Substitutions in a nanobody designed against a DUF2624 domain-containing protein

The target is a DUF2624 domain-containing protein from the Terrabacteria group: MNIYLISEYVNRLKKSDITYYAEKQGISLDKEEIELIYNYIKKDYKTIIYGNPKDILNEIKFKVKPLTYNKIENLYIKFKDKIDMFTQNIREG

The starting nanobody, numbered sequentially rather than by an antibody scheme: QVQLVESGGGLVQPGGRLRLSCAASGFDAFDAIFQWYRQSPGTERELVAAILTFMGLTDYGDSVKGRFTISRDNAKTTVYLEMNSLKPEDTATYYCSARDDSGRYWGRGTQVTVSS

Modelled complex:
Amino acid sequence: MNIYLISEYVNRLKKSDITYYAEKQGISLDKEEIELIYNYIKKDYKTIIYGNPKDILNEIKFKVKPLTYNKIENLYIKFKDKIDMFTQNIREG
Amino acid sequence: QVQLVESGGGLVQPGGRLRLSCAASGFDAFDAIFQWYRQSPGTERELVAAILTFMGLTDYGDSVKGRFTISRDNAKTTVYLEMNSLKPEDTATYYCSARDDSGRYWGRGTQVTVSS
């Protein structure tokens, strides 16, 4: 059910949406970090949202500085927690 | 301190429409989940619609899908439920709920009655 709504969201996603989301979480991203996150989301959102992103996160870990990896991991954890909470509320209701 | 205030309920004929509002204050609603629930006397509370504010993701209960639309304003402080093609079975008290990292909050409800 939610996969079609998430596909529509990802199709409309802009780099500025990523910046805005990160800033609301207290995380500042530079241009290269935004580009990296954007490209992974566009390519792999199904794995990131519905699957196990372990291999994706490992790949990123070896491409970027430790501080950048910590930012990305924190953003992912916060995002996933909200998605899981939203999905649970629908089923529990 | 946290307040959810529903409005827009009323009496309407079958096939009619109503728009409910839920005005939120006292918390940061940026990444909150807002929900509309409804309950008729003698029944269990039923989830009607939900929205995750920062993404605008929505979902609906099966009985209202295609007829009801949940939305939010740009400030993400007011959440709406547009109800179209109303049926007598939609008669209920409608409650707004919000959930954030701290917990879940409820409004007092607004009555919707669909009758000839």

All structures and binding effects here are predictions from modelled interfaces, not measurements.

Step 1. With the starting design as the reference, D100G removes an acidic side chain from the binder's CDR3, where it only grazes target K82. The substitution is computed to be neutral, so the reference stays. G100 remains just as marginal a neighbor of K82, which suggests that the aspartate contributes little despite lying near a positive charge.

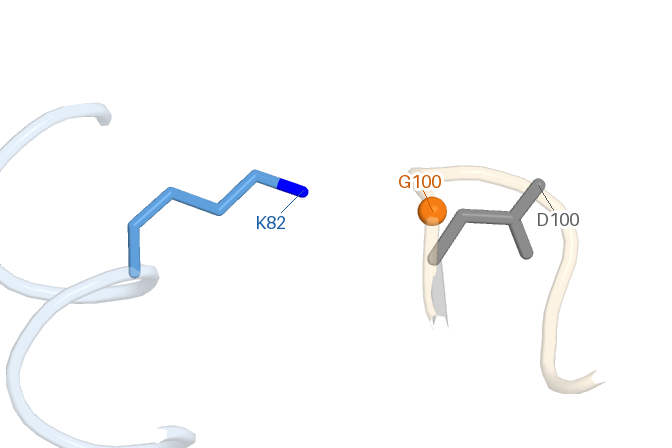
Binder D100G beside target K82, with the old side chain in gray, the new one in orange and target residues in blue. Here and below, any dashes link polar atoms that lie close in one sampled model; the text follows the consensus of the predictions, so the two can differ.

Step 2. F30I and L57H come together. Binder F30, in CDR1, rests against target Y20, Y21 and K24, while binder L57, in CDR2, contacts target L5, I6 and F86. The pair is computed to be strongly unfavorable and is dropped. The variant has no reliable binding pose, so its contacts cannot be read. Losing a ring beside the tyrosines could be responsible, as could putting polar histidine into a hydrophobic patch.

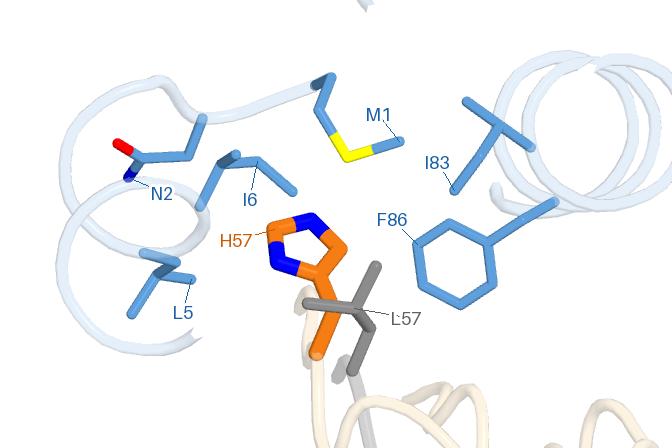
Binder L57H with target M1, N2, L5, I6, I83 and F86.

Step 3. I33Y puts a large aromatic residue in CDR1, where the binder's isoleucine lies against M85 and F86 on a target helix. This is computed to be unfavorable, and I33 stays. The model no longer places the nanobody with confidence, plausibly because tyrosine needs more room than this site offers.

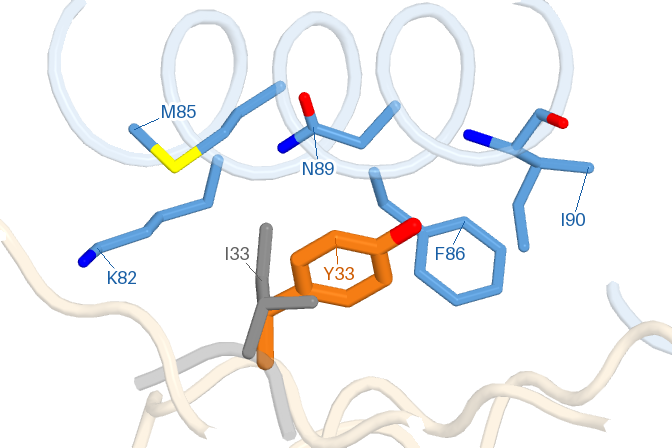
Binder I33Y with target K82, M85, F86, N89 and I90.

Step 4. D101E lengthens the binder's CDR3 acid that forms a salt bridge with target K82. The computed effect is negligible, and the reference is unchanged. E101 makes only glancing contact with K82, while binder framework residue Y37 gains a hydrogen bond to the backbone of target G93. Either that bond compensates, or this salt bridge is worth little; binder D31 also pairs with K82.

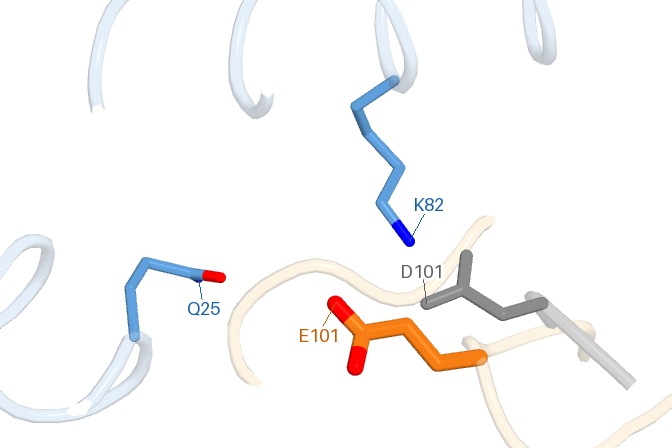
Binder D101E with target Q25 and K82.

Step 5. I33D swaps the binder's hydrophobic contact with target M85 and F86 for a short acid. It is computed to be highly unfavorable and is discarded. No dependable pose emerges. A carboxylate against these nonpolar side chains would probably shed its water without finding a partner.

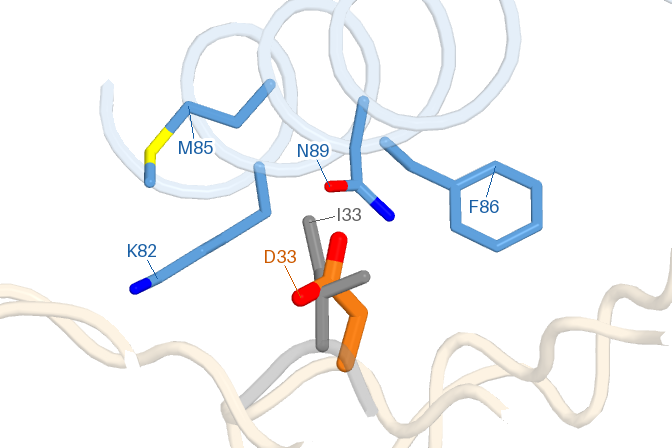
Binder I33D with target K82, M85, F86 and N89.

Step 6. F54L replaces the binder's CDR2 ring that sits against target Y21 and F79. The result is computed to be about even, so F54 remains. L54 keeps both partners. Elsewhere, binder D31 gains a salt bridge to target K24 and binder M55 reaches target I49, while binder L57 loses target L5. An aromatic ring seems dispensable here if the replacement covers the same surface.

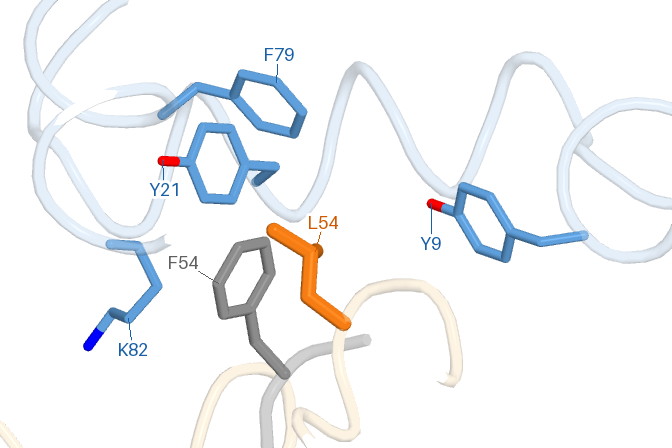
Binder F54L with target Y9, Y21, F79 and K82.

Step 7. I33R brings a long, positively charged side chain to the binder position facing target M85 and F86. The computed outcome is very unfavorable, and the reference stands. Again the docking is uncertain. With both charges faring badly and tyrosine also losing ground, the site appears to need something compact and nonpolar.

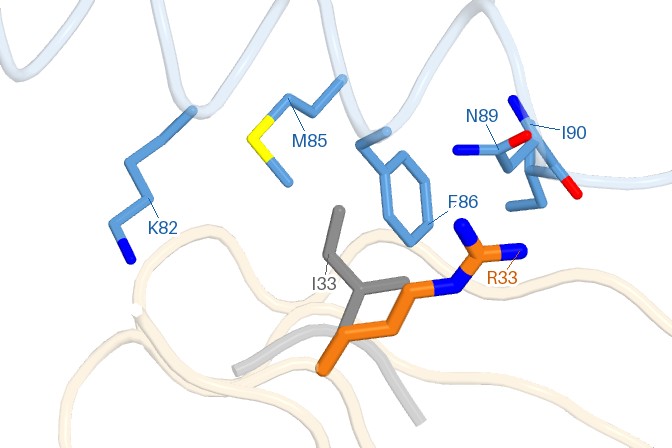
Binder I33R with target K82, M85, F86, N89 and I90.

Step 8. F30R and D101T replace, respectively, the binder's ring against target Y20, Y21 and K24 and its salt-bridge partner for target K82. Together they are computed to be unfavorable, and neither is kept. Without a trustworthy pose, the cause is open. Both shift the binder toward positive charge near target lysines, and F30R also gives up aromatic packing.

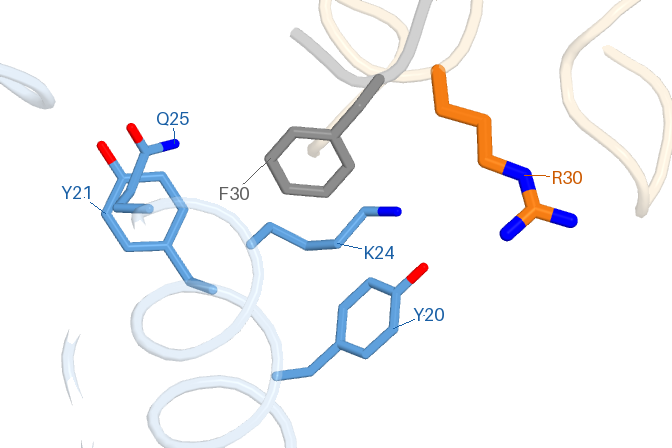
Binder F30R, overlaid on the earlier design's pose, with target Y20, Y21, K24 and Q25.

Step 9. A50T enlarges a small CDR2 residue of the binder that touches target F86. This is computed to be favorable, and the variant becomes the reference. T50 still contacts F86, while binder M55 loses target I83. The contacts do not explain the gain, though threonine may fill the space beside the ring better than alanine.

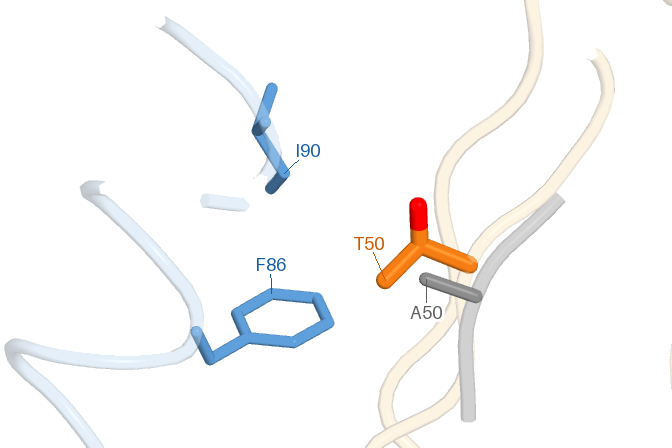
Binder A50T with target F86 and I90.

Step 10. F30M, on the A50T reference, exchanges the binder's ring against target Y20, Y21 and K24 for a flexible hydrophobic chain. It is computed to be strongly unfavorable and is left behind. M30 merely brushes Y20, and neighboring binder D31 stops packing against target K82. Hydrophobicity alone appears insufficient: a broad, flat ring probably covers this patch and helps hold CDR1 in place.

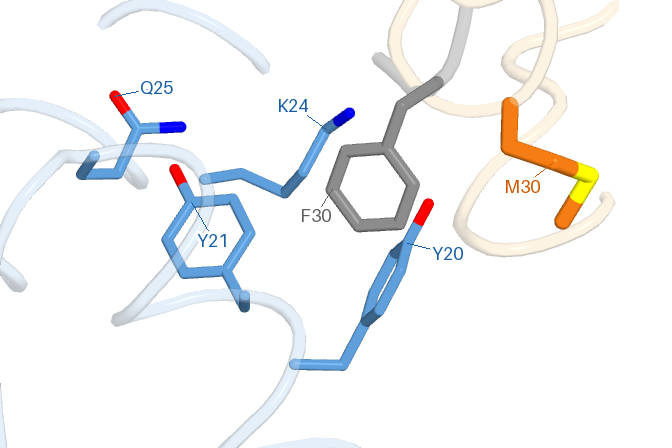
Binder F30M with target Y20, Y21, K24 and Q25.

Step 11. Q35N shortens a binder CDR1 residue lying against target N89, and M55S shortens a CDR2 residue contacting target Y9 and F79. The combination is computed to be neutral and is not carried forward. N35 hydrogen-bonds to N89, and S55 keeps Y9 but loses F79. Binder I33 gains packing and binder T50 a hydrogen bond with N89, while binder R104 loses its bond to it. Binder R99 also gains a salt bridge to target E92. The new contacts may offset the lost methionine packing, so neither substitution can be called neutral by itself.

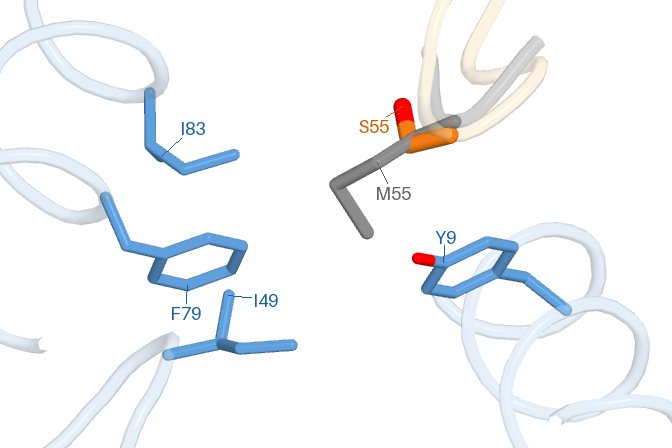
Binder M55S with target Y9, I49, F79 and I83.

Step 12. Q35D makes the binder's contact with target N89 acidic, and T58I alters a CDR2 residue that only skims target L5 and F86. The pair is computed to be unfavorable, so the reference holds. D35 hydrogen-bonds to N89 and I58 remains peripheral. Binder R99 even gains packing on N89 and a hydrogen bond to the backbone of target M85. These contacts do not account for the decline; partly burying the new charge is one possible cost.

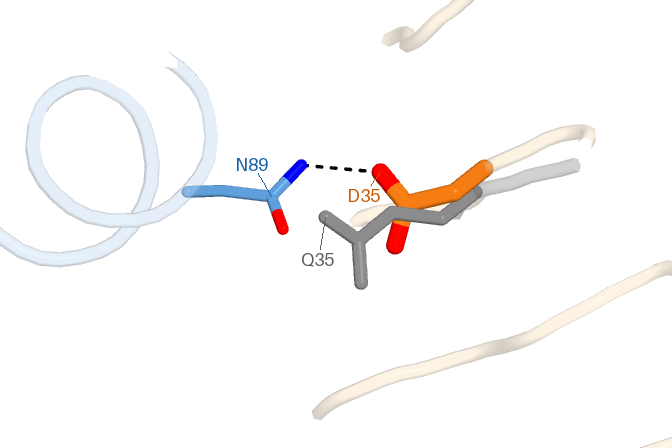
Binder Q35D with target N89.

Step 13. F30Y adds a hydroxyl to the binder's ring against target Y20, Y21 and K24. The substitution is computed to be favorable and joins A50T in the reference. Y30 keeps the same partners, and binder M55 regains target I83. Preserving the ring likely saves the packing that methionine lost. The hydroxyl may suit this partly polar surface, although no hydrogen bond from it is seen.

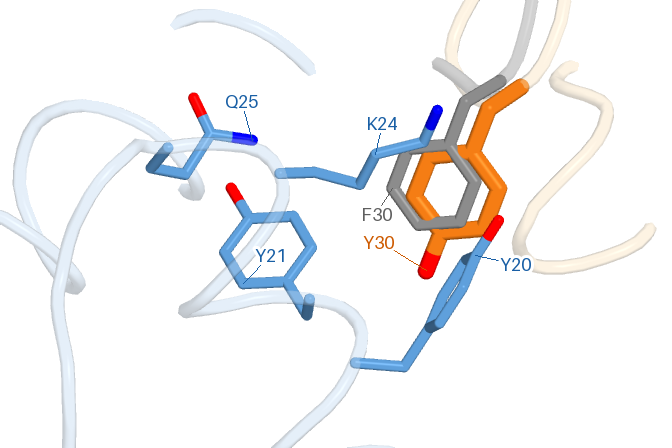
Binder F30Y with target Y20, Y21, K24 and Q25.

Step 14. D100G is tried on the reference carrying F30Y and A50T, where binder D100 still sits at the fringe of target K82. It is again computed to make no real difference and is not retained. G100 has no consistent contact with the target, supporting the view that this aspartate does little at the interface.

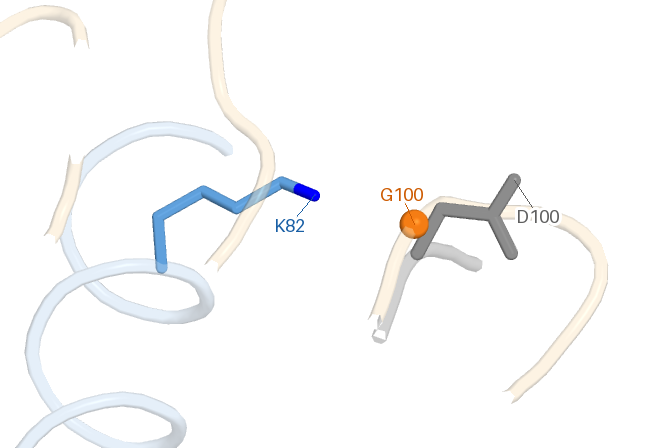
Binder D100G with target K82.

Step 15. F54I places a beta-branched side chain where the binder's phenylalanine contacts target Y21 and F79. This is computed to be unfavorable, and F54 is kept. I54 holds Y21 but loses F79, and a new contact between binder L47 and target I90 does not make up the difference. Leucine kept both partners on the starting design, so shape probably matters: branching near the backbone may keep isoleucine from reaching F79.

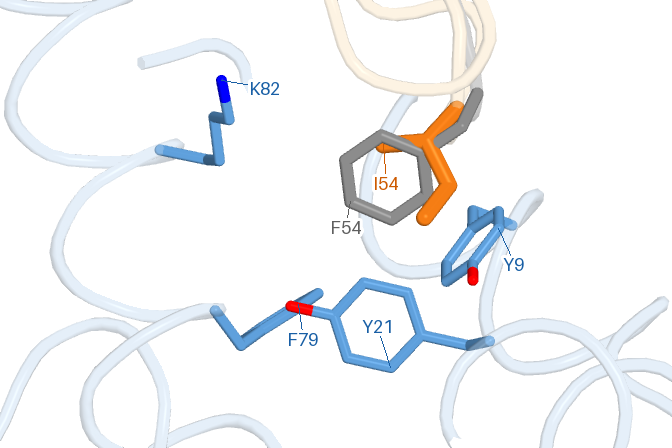
Binder F54I with target Y9, Y21, F79 and K82.

Step 16. I33V trims a carbon from the binder residue against target M85 and F86, while D100N neutralizes the CDR3 acid grazing target K82. Together they are computed to be favorable, and both enter the reference. V33 keeps M85 and F86, and N100 lightly touches M85. Binder D31 gains a hydrogen bond to target Q25, and binder framework residue L47 gains packing on target N89 and I90. Binder Q35 loses a bond to the N89 backbone, and binder M55 loses target I83. Valine fits the apparent preference for a compact nonpolar residue and may let the surfaces settle together, but neither substitution was tested alone, so the credit cannot be assigned.

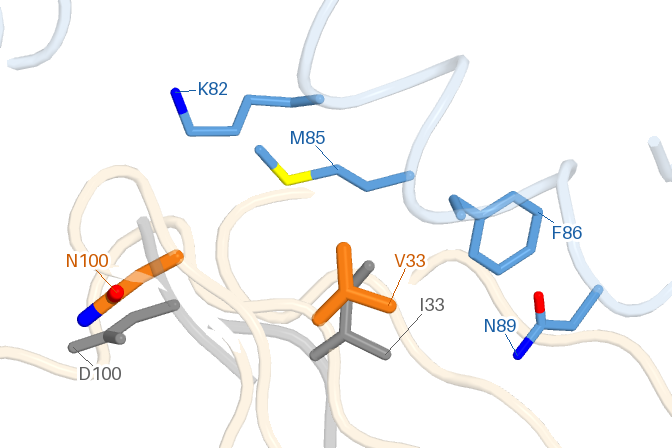
Binder I33V and D100N with target K82, M85, F86 and N89.

The best design carries F30Y, I33V, A50T and D100N. It is computed to be far more favorable than the start, with a confidently modelled interface: QVQLVESGGGLVQPGGRLRLSCAASGFDAYDAVFQWYRQSPGTERELVATILTFMGLTDYGDSVKGRFTISRDNAKTTVYLEMNSLKPEDTATYYCSARNDSGRYWGRGTQVTVSS

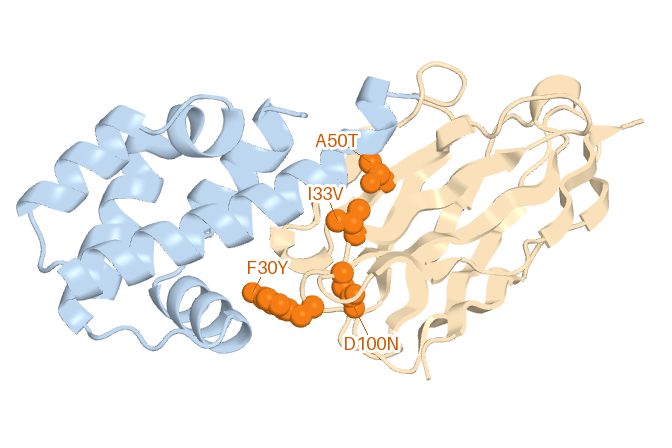
The whole final complex, with the target in pale blue, the binder in pale orange and side chains that differ from the start as orange spheres.

For this target, the predictions favor compact, mostly nonpolar packing around its M85, F86 and I90. That means valine or isoleucine at binder position 33, threonine over alanine at 50, and support from binder L47, L52 and L57. The target's Y20, Y21 and K24 patch favors an aromatic ring at binder position 30, with tyrosine ahead of phenylalanine. Binder position 54 does best with a hydrophobic residue that reaches both target Y21 and F79, as phenylalanine and leucine do, alongside binder M55 against target Y9 and F79.

Polar contacts complete the modelled interface, though most were not tested individually. Binder D28 pairs with target K24, and binder D31 and D101 with target K82. Binder Q35 and Y37 hydrogen-bond to target N89, and binder R99 to target Q88. Binder position 100 appears tolerant, and 101 accepts either acid. The predictions argue against charge or a bulky ring at binder position 33, losing the ring at 30, and isoleucine at 54. L57H, D101T, Q35D and T58I appear only in unfavorable pairs, so they warrant caution without being individually to blame.